A threonine on a strand of the target, flanked by leucines and an isoleucine and lying near two acidic loop residues, marked the middle of this binding site. The target was an MmcB-related DNA repair protein from Alphaproteobacteria, possibly a single domain of it, and the binder was a nanobody. All structures and changes in binding came from computational prediction, and none was measured.

Target sequence: MTRGAARLFEDLGCAVVTEFTLANGRRADVAALAADGGISLVEVKSGVPDFRADAKWSEYLDFCDSLYFAVAPTFPLDLLPGAAICGVILADAWEATILRPAPVQRLAAARRRAMTIRIARVAASRLRAFTDPRL

Starting nanobody: QVQLQESGGGLVQPGGSLRLSCAASGSHKQGWPGGWYRQPPGKQREWVATIQSMAYVRYADSVKGRFAISRDNAKNTVYLQMNDLKPEDTAVYYCNAYAGWTPSWGQGTQVTVSS

In silico complex, binder last:
Amino acid sequence: MTRGAARLFEDLGCAVVTEFTLANGRRADVAALAADGGISLVEVKSGVPDFRADAKWSEYLDFCDSLYFAVAPTFPLDLLPGAAICGVILADAWEATILRPAPVQRLAAARRRAMTIRIARVAASRLRAFTDPRL
Amino acid sequence: QVQLQESGGGLVQPGGSLRLSCAASGSHKQGWPGGWYRQPPGKQREWVATIQSMAYVRYADSVKGRFAISRDNAKNTVYLQMNDLKPEDTAVYYCNAYAGWTPSWGQGTQVTVSS
Repeated sequence: MTRGAARLFEDLGCAVVTEFTLANGRRADVAALAADGGISLVEVKSGVPDFRADAKWSEYLDFCDSLYFAVAPTFPLDLLPGAAICGVILADAWEATILRPAPVQRLAAARRRAMTIRIARVAASRLRAFTDPRL
Repeated sequence: QVQLQESGGGLVQPGGSLRLSCAASGSHKQGWPGGWYRQPPGKQREWVATIQSMAYVRYADSVKGRFAISRDNAKNTVYLQMNDLKPEDTAVYYCNAYAGWTPSWGQGTQVTVSS
């Protein structure tokens, strides 16, 4: 599901990092940075137990303009937060589609700058580690 | 930005067919991801079908086998072929498109299925 969601946001014109750790210590499965500075976070939920175990998913809202849950087609959609809070992505291993668009709640300028810097630093570090691995 | 205009709605008897069109303008990019949604009377807007840039399509269970989404990139238009229409398909149908990370929406076209 993470690969499909990442590919979806690349098709929307975003740069994507996966397994992205926020300043509050939580890890988003996908962080997507648009050319205009828009930031989307995607949380992949493999099933109902995975969703119910995450009592603090609302904390992601402070770090993005739009939040999505990515779920398999068999997931009971009525358990997810409503349309005023988040979007919904249907995903499999390779492909994903937006079932419900997320609302946009614009980040404050300071939070946007901090998130943009953090995304850039993570991406640069991973690129260096990939191209110049240290043993 | 992209601007969207739906057309092709109307009144049709049960078992009939309609083809909805969603024409996009205001941008040079073609092949945007997008979809169709509907709002039945007195209900919230619900998802109907989606088409993505890789010709990946998905349908709501209530319309599978009856509806077909397609795209003509040369005309910058997305279609929804609706066959075997039922009274419960009565709704205002909206299209959206993602010319970036946020969607643009059309104004809607009415579909009424009644005998």

Numbering ran sequentially along each chain, without an antibody scheme. In the starting model, the binder's CDR2 loop lay over the target's Thr97, its framework residues Tyr37 and Trp47 met the target's Leu99, and its CDR1 and CDR3 loops reached the target's Leu12.

T50S+T102S was predicted to render the binder less sticky, and no reliable pose emerged. The binder's Thr50, in CDR2, had rested on the target's Thr97, while Thr102 in CDR3 only grazed the target's Val104. Each serine lacked a methyl group, perhaps loosening the fit, and neither was kept.

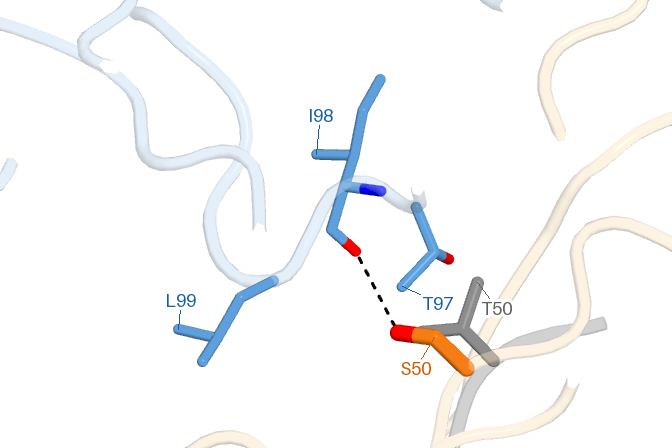
T50S near the target's Thr97, Ile98 and Leu99, with the old side chain gray, the new one orange and target residues blue. Dashes in these pictures mark polar contacts in a single prediction; some don't hold up in repeat predictions, and the text doesn't count them.

Against the starting design, N96I+G100L was predicted to be far worse. In the binder's CDR3, Asn96 had lightly brushed the target's Pro101, and Gly100 its Leu12. Larger hydrophobic side chains may have crowded the loop, but without a credible pose neither could be singled out.

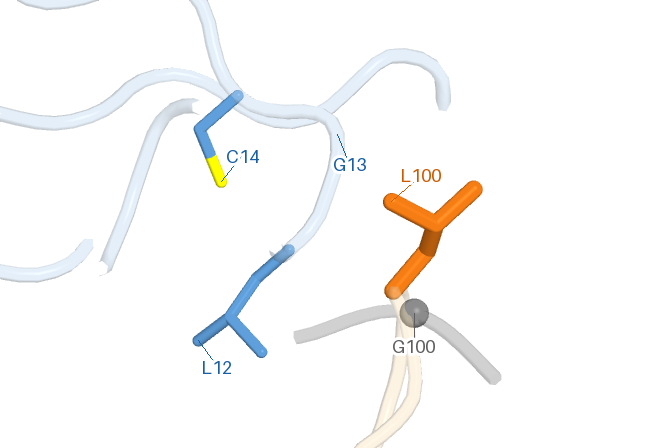
G100L laid onto the earlier pose, near the target's Leu12, Gly13 and Cys14.

Introduced into the binder, Y56H+W101L gave a predicted affinity that was severely compromised. Tyr56 in CDR2 had covered the target's Glu95, Ala96 and Thr97. Trp101 in CDR3 had lain against the target's Ala34, Gly38, Asp65 and Val104 and hydrogen-bonded to its Asp36. Both replacements were smaller, and leucine could not form that bond. The mutant had no dependable pose.

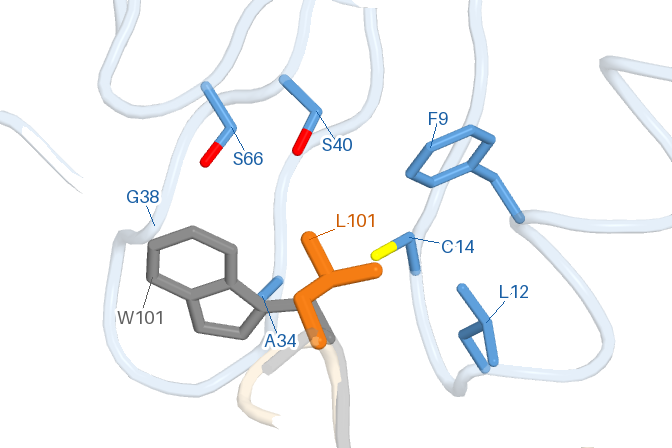
W101L laid onto the earlier pose, near the target's Leu12, Cys14 and Ala34.

Relative to the starting design, G100P greatly weakened the predicted association and left the pose unresolved. The binder's Gly100 had made so little contact with the target's Leu12 that the cause probably lay in the backbone: glycine can adopt angles that proline's ring forbids.

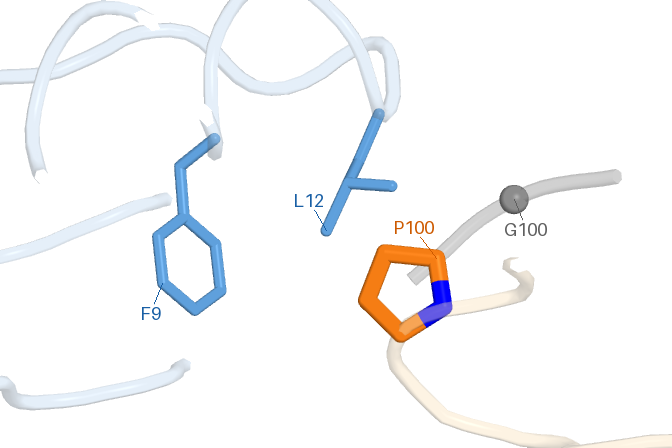
G100P laid onto the earlier pose, near the target's Phe9 and Leu12.

Q52N+Y98F left the binder about as sticky as before in the model. In CDR2, Gln52 had leaned on the target's Thr97, whereas the shorter asparagine only skimmed its Glu95. In CDR3, Phe98 kept the tyrosine's contacts with the target's Leu12 and Ile98 and added its Pro101. Loss and gain may have cancelled, and the starting design was retained.

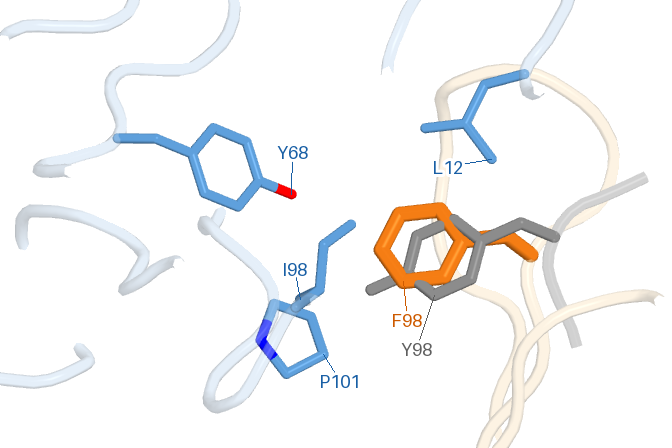
Y98F among the target's Leu12, Tyr68, Ile98 and Pro101.

S53I+P103R was computed to be far worse than the starting design, with no trustworthy pose. Ser53 in CDR2 had just reached the target's Asp11, and Pro103 in CDR3 had sat against the target's Pro101. Isoleucine offered an acid no polar partner, and arginine replaced a rigid ring with a flexible charge. Either could have been responsible.

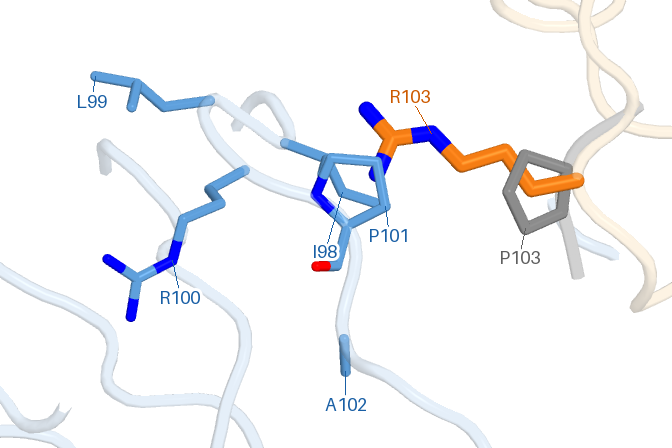
P103R laid onto the earlier pose, near the target's Leu99, Arg100 and Pro101.

With M54K, the predicted affinity was improved. Met54 in CDR2 had made glancing contact with the target's Asp11, and the lysine made no lasting contact at all. The contacts therefore did not explain the gain, although a positive charge near an aspartate may have helped at a distance. This mutant became the best design so far.

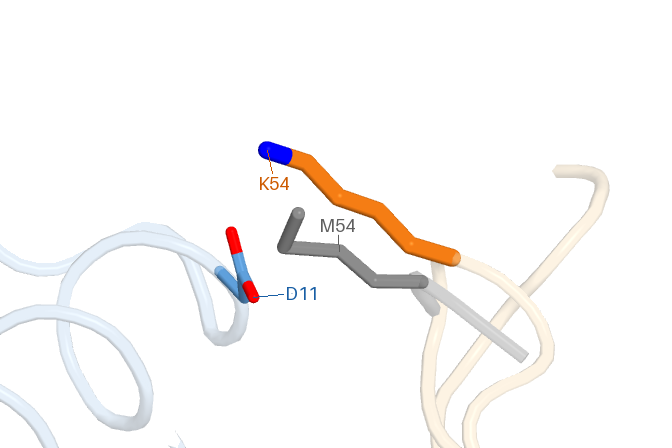
M54K near the target's Asp11.

Relative to that design, P33E+R58F sharply weakened the modelled association, and no convincing pose was found. Pro33 in CDR1 had rested on the target's Leu12. Arg58 in CDR2 had formed a salt bridge with the target's Asp92 and lain along its Thr97. The pair put a charge beside a hydrophobic residue and removed one that had a partner.

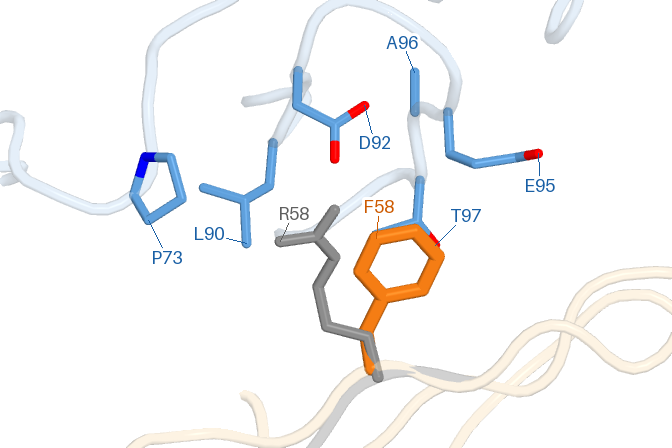
R58F near the target's Leu90, Asp92, Glu95 and Thr97.

W32Y+Y56R was predicted to render the binder stickier. Position 32 in CDR1 had no persistent target contact with either side chain. In CDR2, Arg56 lay against the target's Glu95 as the tyrosine had, and added a salt bridge to it, though the binder's Gln52 lost a hydrogen bond to the target's Thr97. The charge pair was a plausible cause, but was not tested alone. Both mutations were carried forward.

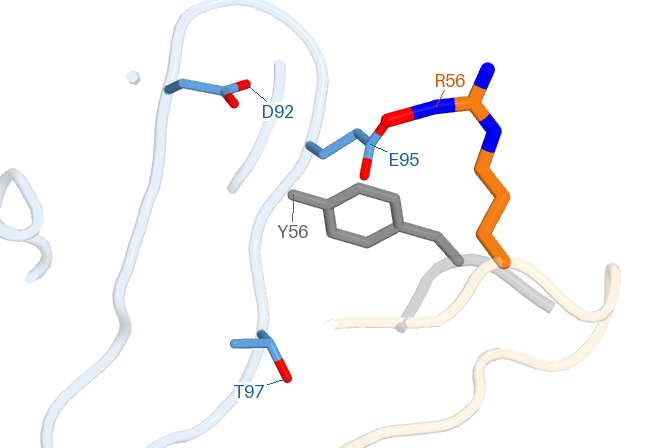
Y56R near the target's Asp92, Glu95 and Thr97.

Against the new best design so far, Y98F alone was predicted to be worse. The binder's Phe98 again kept the target's Leu12 and Ile98 and gained its Pro101. Elsewhere in the binder, a hydrogen bond to the target's Thr97 passed from Thr50 to Gln52, and Trp101 settled against the target's Asp36. The missing hydroxyl had no evident partner, so the loss was not clearly explained.

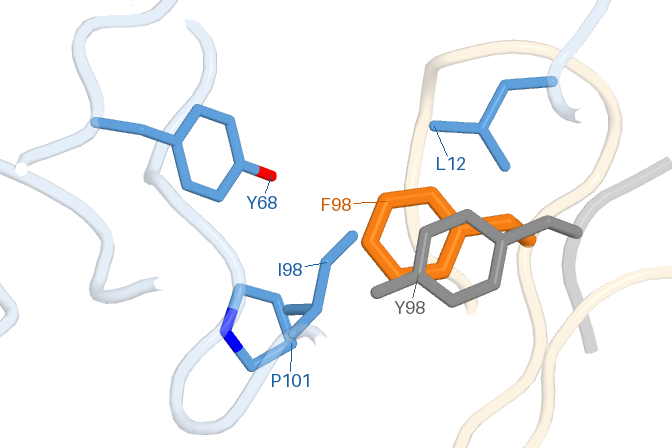
Y98F with the target's Leu12, Tyr68, Ile98 and Pro101.

Introduced by itself, P33E compromised the predicted affinity. The binder's Glu33 hydrogen-bonded to the backbone of the target's Ile98 but gave up the proline's contact with its Leu12, and the binder's Ser53 lost a hydrogen bond to the target's Asp11. The new bond apparently did not repay the cost of placing a carboxylate among hydrophobic residues.

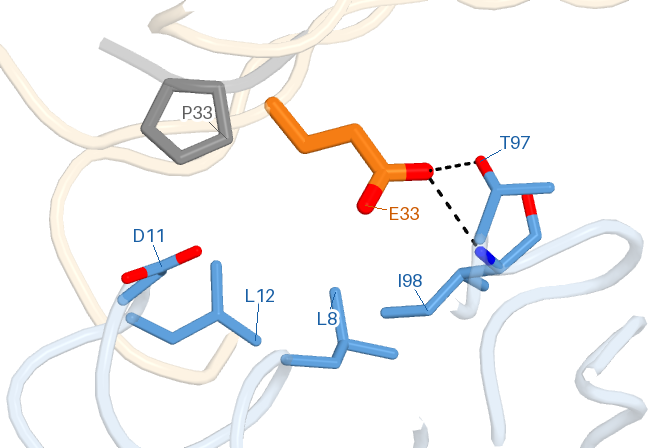
P33E near the target's Leu8, Asp11, Leu12 and Ile98.

Relative to the best design so far, R58W+W101P strengthened the predicted association. The binder's Arg58 had by then been touching only the target's Thr97, whereas Trp58 spread across its Leu90, Ala91, Glu95, Ala96 and Thr97. In CDR3, the new proline gave up Trp101's wider contacts and its hydrogen bond to the target's Asp36, and nestled against the target's Leu12, Cys14 and Ala34.

The binder's Arg56 also gained a salt bridge to the target's Asp92, while Gln52 bonded to the target's Thr97 and replaced Thr50 in leaning on it. Both new rings seemed suited to largely nonpolar surfaces, but their shares of the gain could not be separated. Both were carried forward.

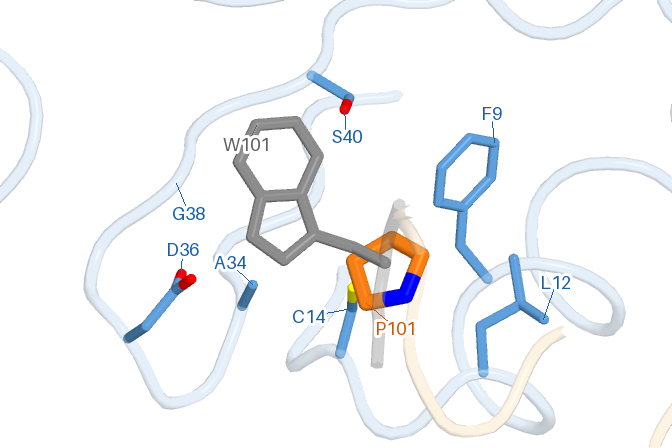
W101P near the target's Phe9, Leu12, Cys14 and Ala34.

P103Q was predicted to render this binder far less sticky, leaving no reliable pose. The binder's Pro103 had lain against the target's Pro101. As with arginine earlier, a flexible polar side chain probably forfeited both the ring contact and a restraint on CDR3.

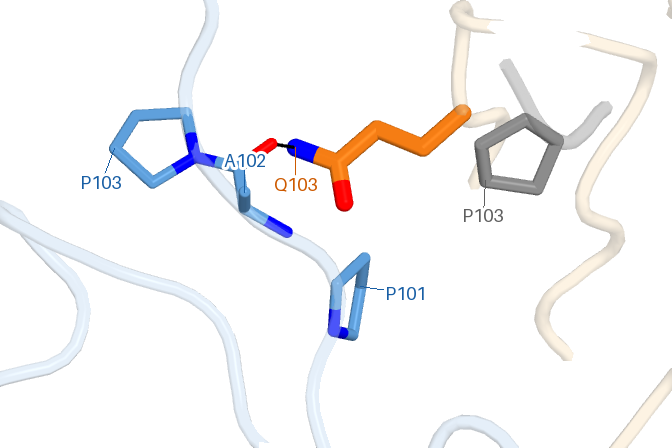
P103Q near the target's Pro101, Ala102 and Pro103.

Retested against the best design so far, P33E was predicted to be worse. The binder's Pro33 had only grazed the target's Leu12 here, and the glutamate hydrogen-bonded to the target's Thr97 and Ile98 backbone. However, the binder's Thr50 and Gln52 lost their bonds to that threonine, and Trp58 slipped off the target's Ala91. The glutamate seemed to compete with existing partners.

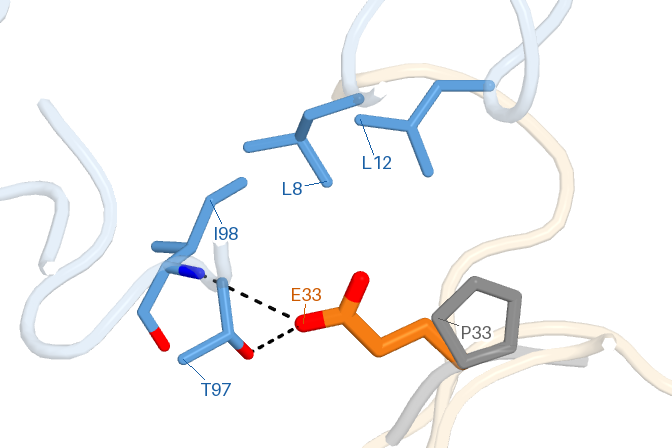
P33E near the target's Leu12, Thr97 and Ile98.

Introduced into the same design, G100P gave a much poorer predicted affinity and no credible pose. The binder's Gly100 had still only brushed the target's Leu12, again suggesting that CDR3 needed glycine's flexibility or small size.

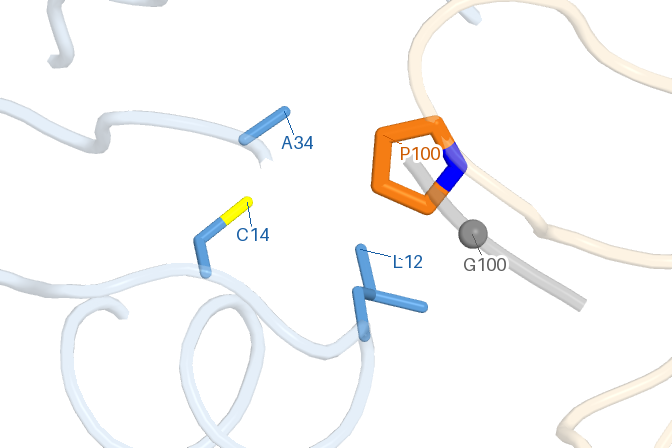
G100P laid onto the earlier pose, near the target's Leu12, Cys14 and Ala34.

Relative to the best design so far, W58F+T102H greatly weakened the modelled association, and the pose became uncertain. The binder's Trp58 had spanned the target surface from Leu90 to Thr97, while its Thr102 had no lasting contact. The smaller ring was the likelier cause, though histidine could have disturbed CDR3.

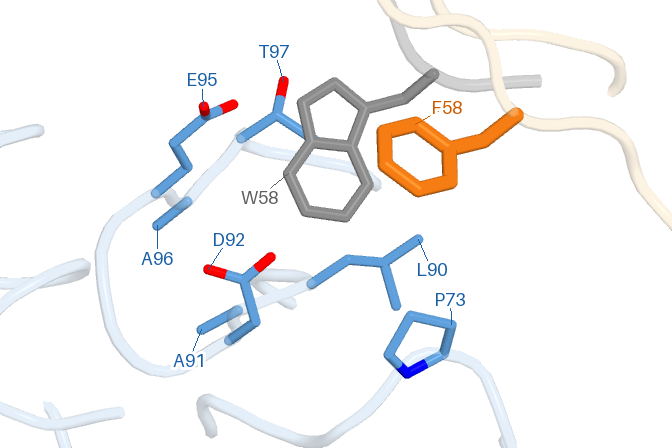
W58F near the target's Leu90, Ala91, Glu95 and Thr97.

W58F alone was predicted to render the binder far less sticky, again without a dependable pose, so this mutation sufficed for a large loss. Phenylalanine probably could not cover the target's Leu90, Ala91 and Glu95 to Thr97 as the indole had. It also lacked the reach and side-chain NH shared by tryptophan and the original arginine.

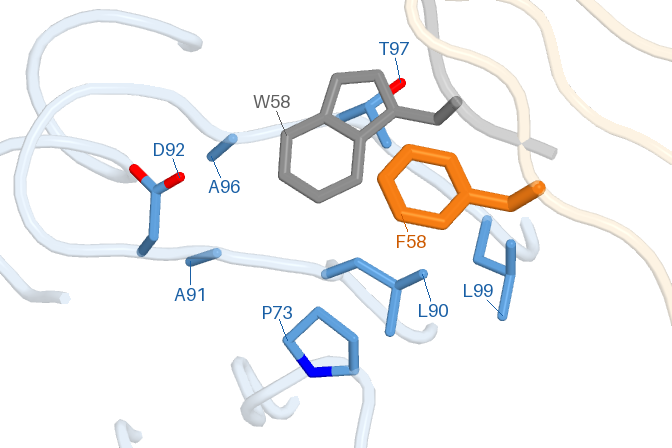
W58F near the target's Leu90, Ala91, Ala96 and Thr97.

The best design overall carried W32Y+M54K+Y56R+R58W+W101P. It was predicted to bind far better than the starting nanobody, with moderate confidence in its interface.

Final nanobody: QVQLQESGGGLVQPGGSLRLSCAASGSHKQGYPGGWYRQPPGKQREWVATIQSKARVWYADSVKGRFAISRDNAKNTVYLQMNDLKPEDTAVYYCNAYAGPTPSWGQGTQVTVSS

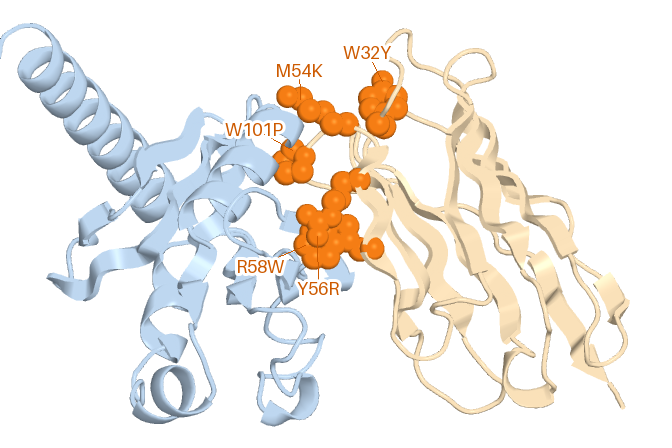
The final complex, with the target pale blue, the binder pale orange and the side chains that differ from the start as orange spheres.

The predictions favored a binder that covered the target's strand around Thr97, with tryptophan at binder position 58 and hydrogen bonds from Thr50 and Gln52. They favored positive charge in CDR2, with Arg56 facing the target's Asp92 and Glu95 and a lysine at binder position 54. The framework's Tyr37 bonded to the backbone of the target's Ile98 and Leu99, Trp47 covered its Leu90 and Leu99, and Trp105 met its Pro101, though none of these binder residues was varied. The hydrophobic surface around the target's Leu12 suited the binder's Tyr98 and Pro101, supported by a glycine at binder position 100 and a proline at 103. The predictions disfavored replacing either of those last two residues, placing glutamate at binder position 33, or using phenylalanine at 58 or, less clearly, at 98.